Scientist: The starting design is a nanobody against a universal stress protein from a Planctomycetaceae bacterium.

Target: MINMRRILLPTDFSHFSQPAVLFACGLVDKFHAELHVLHVEEDLRDLLPDFGMGIDLQPFREAWTQSHDKREVEILARLSDVLDHEWKQGKQTTIAAKNGKPDLEITQYANEHEIDLIVMGTHGRTGLSHAMIGSVAEKIIRMAPCPVMTIRAGEHQFEMP

Starting design: EVQLVESGGGLVQPGGSLRLSCAASGSISSIKNMAWYRQAPGKGRELVAGIYSSGSIDYADSVKGRFTISRDNAKNTLYLQMNSLRPEDTAVYYCAFVLRDPIFGNLYLYWGQGTLVTVSS

How does it sit?

Colleague: Every structure and outcome here is a computational prediction, with no assay behind it. Numbering runs sequentially along each chain, without an antibody scheme. The binder's CDR1, CDR2 and framework cover a target helix, with binder Tyr52 against target Asp69, Lys70 and Val73. In CDR3, binder Leu107 and Leu109 make backbone hydrogen bonds to a target strand at Ala97 and Ile95. Each mutant is compared with the working design, the best so far, and replaces it only if superior.

Scientist: What about changing binder tyrosine 52 to tryptophan and serine 53 to threonine?

Colleague: That is a large predicted loss. Tyr52 rests on the target helix and Ser53 grazes target Asp69, but the mutant has no reliable placement. The larger side chains may not fit.

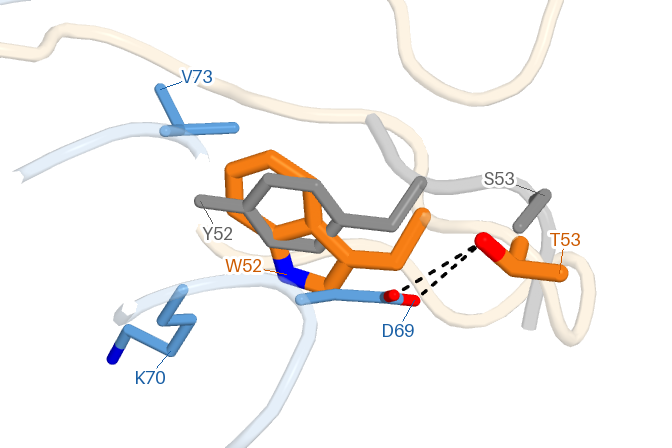
Tyrosine 52 to tryptophan and serine 53 to threonine near target Asp69, Lys70 and Val73, with old side chains gray, new ones orange and target residues blue. Throughout, dashed lines are the polar contacts of just the one model drawn; only those that persist from model to model count as bonds in the text.

Scientist: And asparagine 106 to tyrosine with leucine 107 to aspartate?

Colleague: Predicted binding is stronger, so this becomes the working design. Tyr106 gives up a hydrogen bond to target Glu112, but spreads across target Leu38, Lys98 and Tyr109 and bonds to the backbone of Glu105 and Tyr109. Asp107 keeps the strand pairing despite a like charge nearby, target Glu72. The ring's broader contact may help, though neither mutation is isolated.

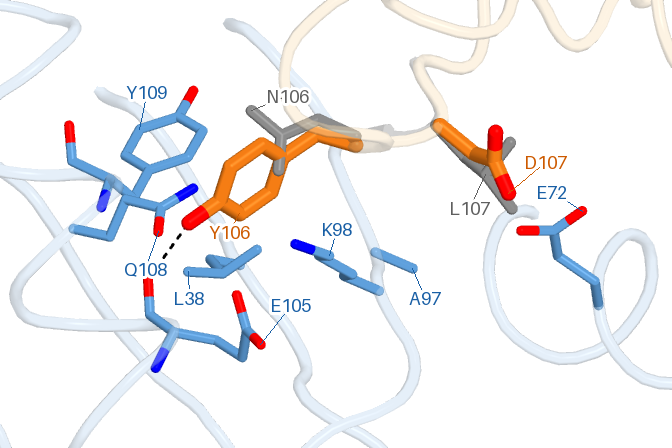
Asparagine 106 to tyrosine and leucine 107 to aspartate, with target Glu72, Ala97, Lys98 and Tyr109.

Scientist: Tyrosine 52 to aspartate, plus phenylalanine 104 to tyrosine?

Colleague: The pair is predicted to diminish binding. Tyr104 keeps the old contacts, while Asp52 only brushes target Lys70. Neighboring CDR2 bonds to target Asp69 and Lys70 vanish, suggesting the ring at 52 supports the loop.

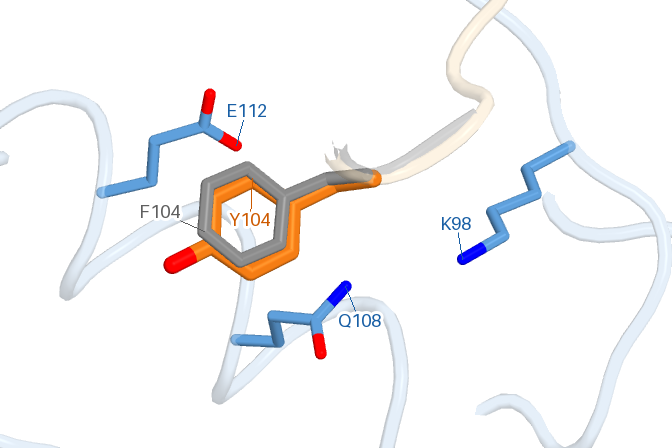
Phenylalanine 104 to tyrosine, with target Lys98, Gln108 and Glu112.

Scientist: How about asparagine 33 to aspartate and tyrosine 106 back to asparagine?

Colleague: The score is about level, so the working design stays. Asp33 adds hydrogen bonds to the target helix backbone but puts negative charge near target Glu72. Asn106 trades ring contacts for its bond to target Glu112. These effects may cancel.

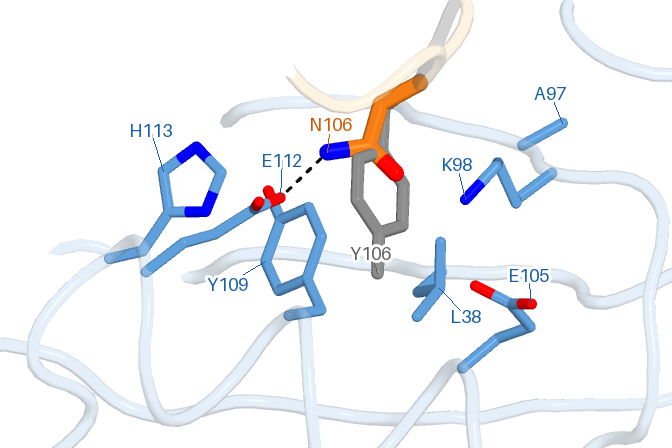
Tyrosine 106 to asparagine, with target Leu38, Lys98, Tyr109 and Glu112.

Scientist: Serine 53 to glutamate with tyrosine 108 to methionine?

Colleague: The calculation strongly disfavors it. Glu53 replaces a hydrogen bond to target Asp69 with a like-charge encounter. Met108 still lies on target Thr94 and Ala96, but loses the hydrogen bond to target His113. Either could be costly.

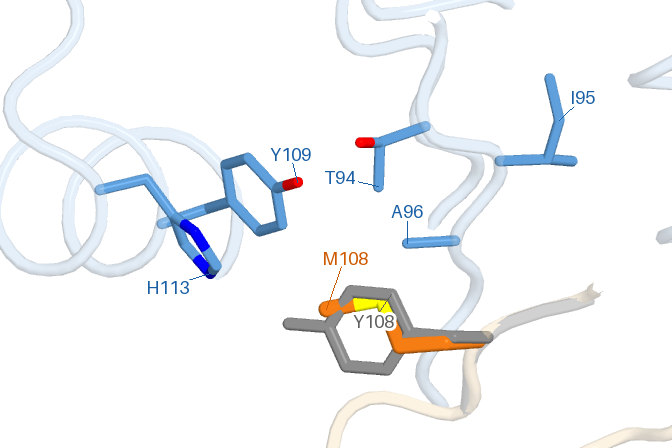
Tyrosine 108 to methionine, with target Thr94, Ala96 and His113.

Scientist: What of phenylalanine 104 to arginine and leucine 109 to isoleucine?

Colleague: They are predicted to boost binding, and both enter the working design. Each keeps its predecessor's contacts: Arg104 with target Lys98 and Glu112, Ile109 with target Leu76 and Ile95. Binder Tyr106 shifts toward target Glu112 and His113. Arginine may suit the acidic neighbor, and isoleucine generally suits strands, but the contacts don't settle the cause.

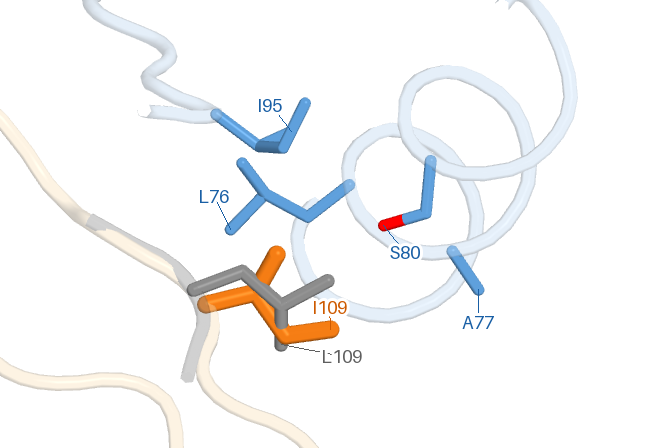
Leucine 109 to isoleucine, with target Leu76 and Ile95.

Scientist: Aspartate 58 to proline and aspartate 107 to glutamine?

Colleague: That mutant is inferior by the score. Gln107 removes the like charge beside target Glu72, and binder Arg104 gains a salt bridge to target Glu112. However, Arg104 loses its backbone bond, and Pro58 gives up the salt bridge to target Lys70, which may matter more.

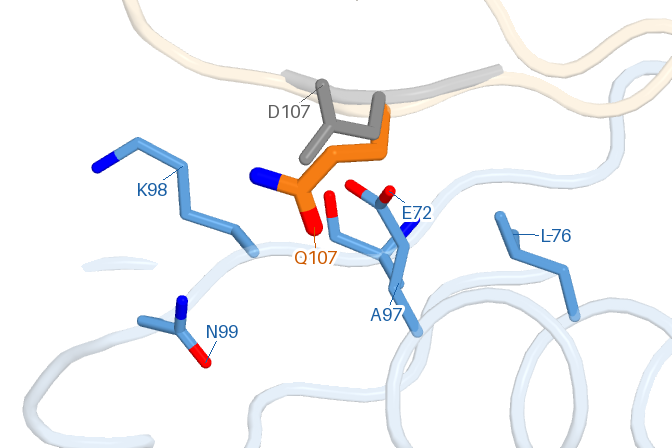
Aspartate 107 to glutamine, with target Glu72 and Ala97.

Scientist: Suppose tyrosine 106 to asparagine and aspartate 107 to leucine restore the original pair.

Colleague: Predicted binding is essentially unchanged, and the working design stands. Asn106 makes only glancing contact, Leu107 keeps the strand pairing without the charge, and binder Arg104 forms a salt bridge with target Glu112. The earlier gain from this pair apparently depends on its surroundings.

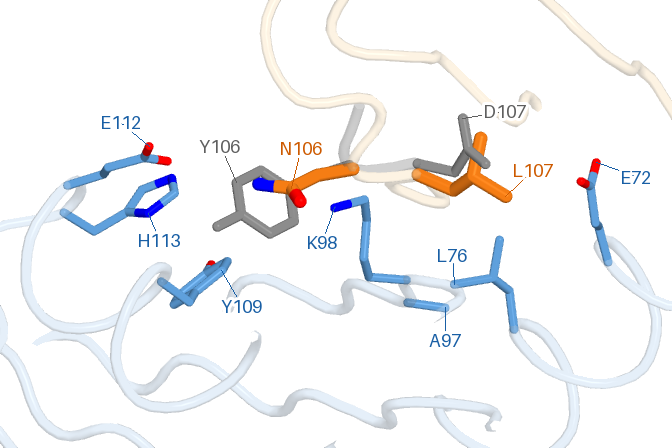
Tyrosine 106 to asparagine and aspartate 107 to leucine, with target Glu72, Ala97, Lys98 and Tyr109.

Scientist: Serine 53 to threonine alongside tyrosine 108 to tryptophan?

Colleague: Predicted binding is much weaker. Thr53 loses the hydrogen bond to target Asp69, while Trp108 keeps target Thr94 but loses Ala96 and His113. Both loops seem to sit less well.

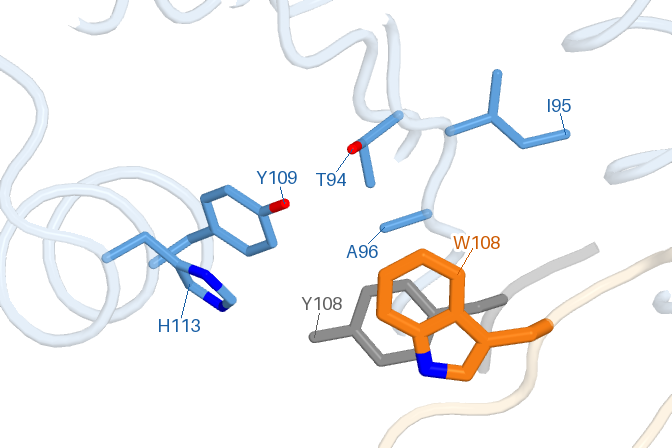
Tyrosine 108 to tryptophan, with target Thr94, Ala96 and His113.

Scientist: Glycine 105 to asparagine with tyrosine 106 to asparagine?

Colleague: This gives a predicted loss. Position 105 hardly meets the target either way, Asn106 swaps the ring's contacts for a hydrogen bond to target Lys98, and binder Arg104 loses its hold. Since Asn106 is tolerated in other mutants, the loop may need glycine's flexibility.

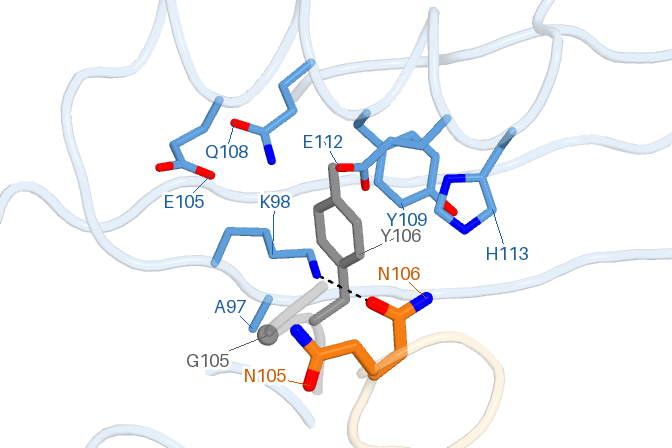
Glycine 105 to asparagine and tyrosine 106 to asparagine, with target Lys98, Tyr109 and Glu112.

Scientist: What happens with tyrosine 52 to threonine and serine 54 to glycine?

Colleague: It is far inferior by the score, and its position on the target is uncertain. Threonine probably cannot cover the helix as the ring does, and glycine may loosen the backbone that bonds to target Asp69.

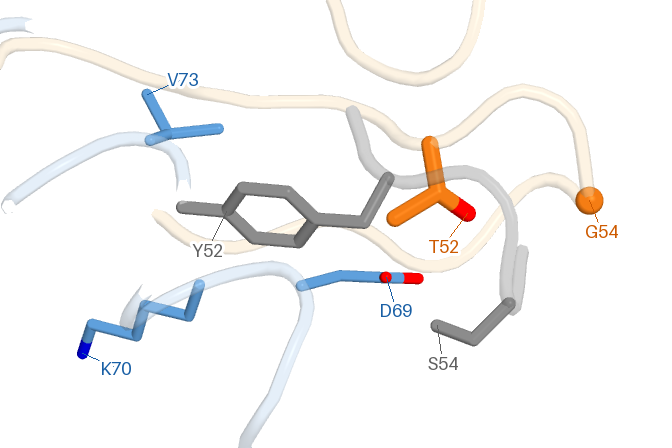
Tyrosine 52 to threonine and serine 54 to glycine, overlaid on the working design's pose, with target Asp69, Lys70 and Val73.

Scientist: Aspartate 107 to phenylalanine, and tyrosine 108 to tryptophan?

Colleague: Together they are predicted to diminish binding sharply. Phe107 sheds the charge and reaches target Leu76 and Lys98, but Trp108 again lacks the bond to target His113. The extra packing apparently cannot compensate.

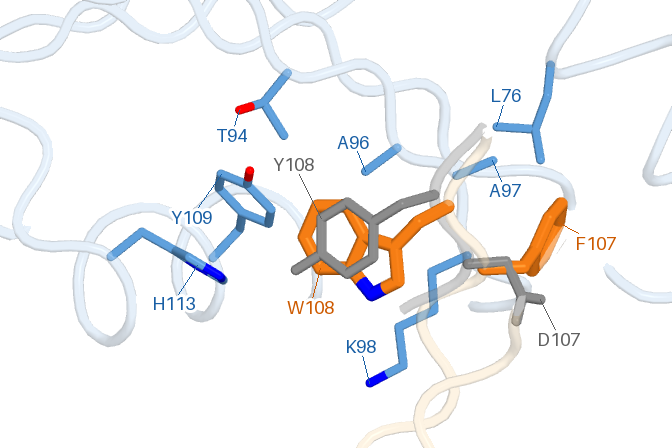
Aspartate 107 to phenylalanine and tyrosine 108 to tryptophan, with target Leu76, Ala96, Ala97 and His113.

Scientist: Asparagine 33 to isoleucine with arginine 104 to methionine?

Colleague: The predicted loss is large. Ile33 still meets target Val73, and Met104 keeps arginine's contacts and adds target Gln108, so local contacts explain little. Elsewhere, binder Tyr37 leaves target Val73, binder Arg45 loses its salt bridge to target Asp81, and binder Tyr106 loses its bond to target Glu112.

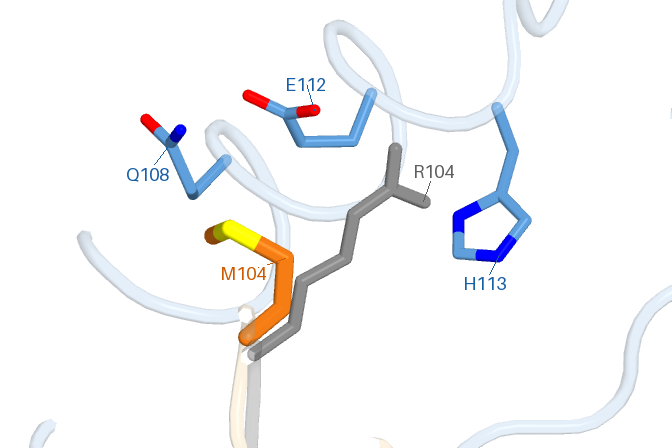
Arginine 104 to methionine, with target Gln108, Glu112 and His113.

Scientist: And serine 53 to alanine with valine 98 to tyrosine?

Colleague: The calculation disfavors them. Ala53 has no hydroxyl for target Asp69. Binder Tyr98 keeps target Leu76 and adds packing and a hydrogen bond at target Val73, but binder Tyr37 loses its contact there, perhaps through crowding.

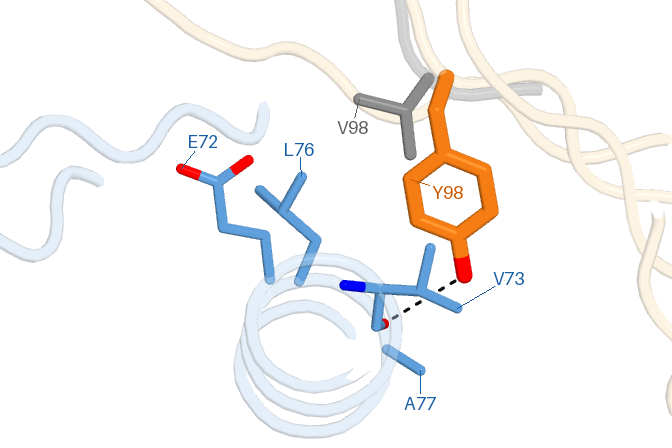
Valine 98 to tyrosine, with target Val73 and Leu76.

Scientist: Tyrosine 52 to asparagine, plus serine 54 to proline?

Colleague: Predicted binding is far weaker, with no dependable docking arrangement. The ring against the target helix is gone, and proline, rigid and lacking an amide hydrogen, may disrupt the backbone bond to target Asp69.

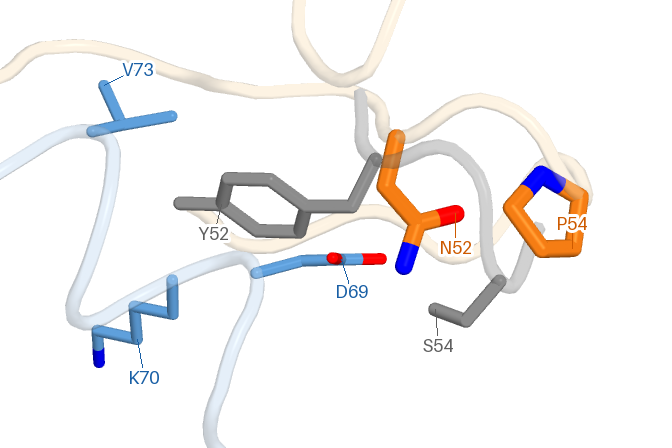
Tyrosine 52 to asparagine and serine 54 to proline, overlaid on the working design's pose, with target Asp69, Lys70 and Val73.

Scientist: What about aspartate 58 to glycine and tyrosine 108 to phenylalanine?

Colleague: The mutant is heavily disfavored by the calculation and cannot be placed with confidence. It removes both the carboxylate that pairs with target Lys70 and the hydroxyl that probably bonds to target His113, so the cost could come from either.

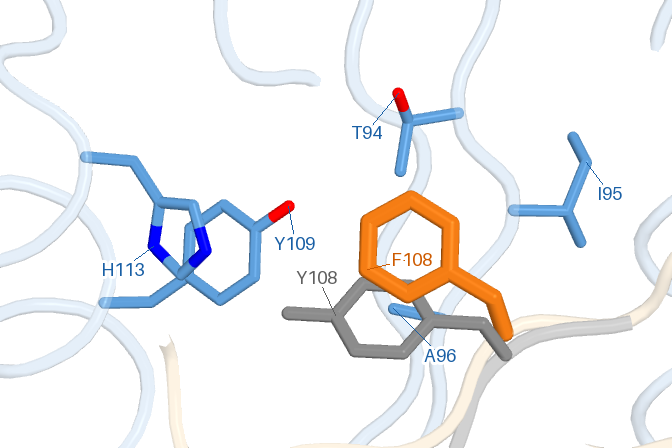
Tyrosine 108 to phenylalanine, overlaid on the working design's pose, with target Thr94, Ala96 and His113.

Scientist: Asparagine 33 to tyrosine with tyrosine 108 to tryptophan?

Colleague: That brings a steep predicted loss. Trp108 lies along the target strand without bonding to target His113. Tyr33 keeps contact with target Val73, but binder Tyr37 and Tyr52 lose theirs, suggesting crowding.

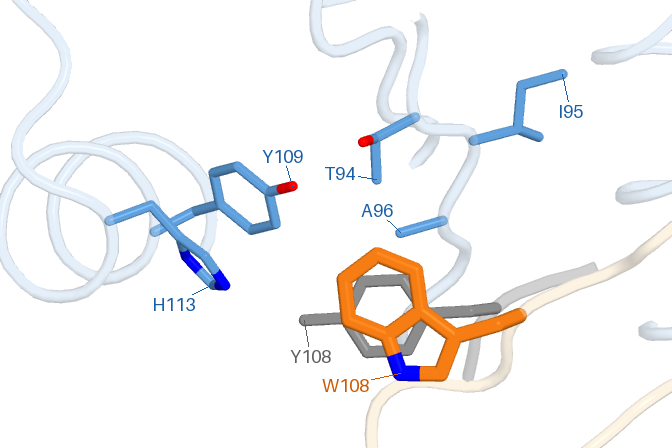
Tyrosine 108 to tryptophan, with target Thr94, Ile95, Ala96 and His113.

Scientist: Which design comes out best?

Colleague: The one carrying Arg104, Tyr106, Asp107 and Ile109. It is superior to the start by the score, and its interface is confidently predicted.

Final design: EVQLVESGGGLVQPGGSLRLSCAASGSISSIKNMAWYRQAPGKGRELVAGIYSSGSIDYADSVKGRFTISRDNAKNTLYLQMNSLRPEDTAVYYCAFVLRDPIRGYDYIYWGQGTLVTVSS

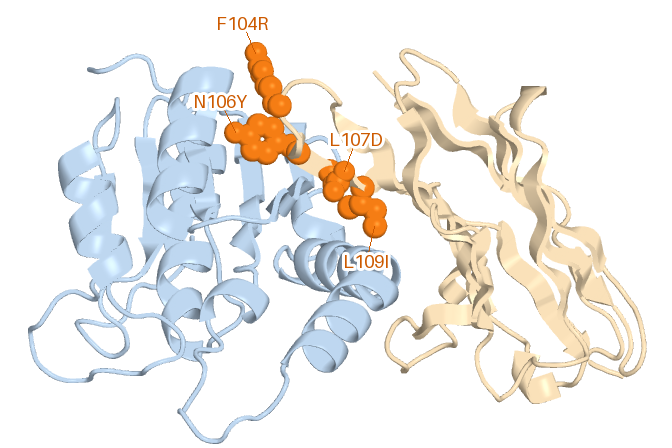
The final complex, with the target pale blue, the binder pale orange and side chains that differ from the start as orange spheres.

Scientist: So what does this target want from a binder?

Colleague: On the helix, the predictions favor binder Tyr52 over target Asp69, Lys70 and Val73, serines at 53 and 54 bonding to Asp69, and an acid at 58 facing Lys70. Binder Tyr37, Arg45 and Trp111 add framework contacts that no mutation tests directly.

Along the strand, they favor backbone pairing through binder 107 and 109, a branched hydrophobic side chain at 109, and Tyr108 bonding to target His113. Arginine at binder 104 and glycine at 105 appear to suit the loop, while 106 and 107 allow some variation.

They disfavor replacing Tyr52 or Tyr108, even with other aromatics, dropping the bonds to target Asp69 and Lys70, and adding bulk around target Val73. Because mutations come in pairs, each single-position preference remains an inference.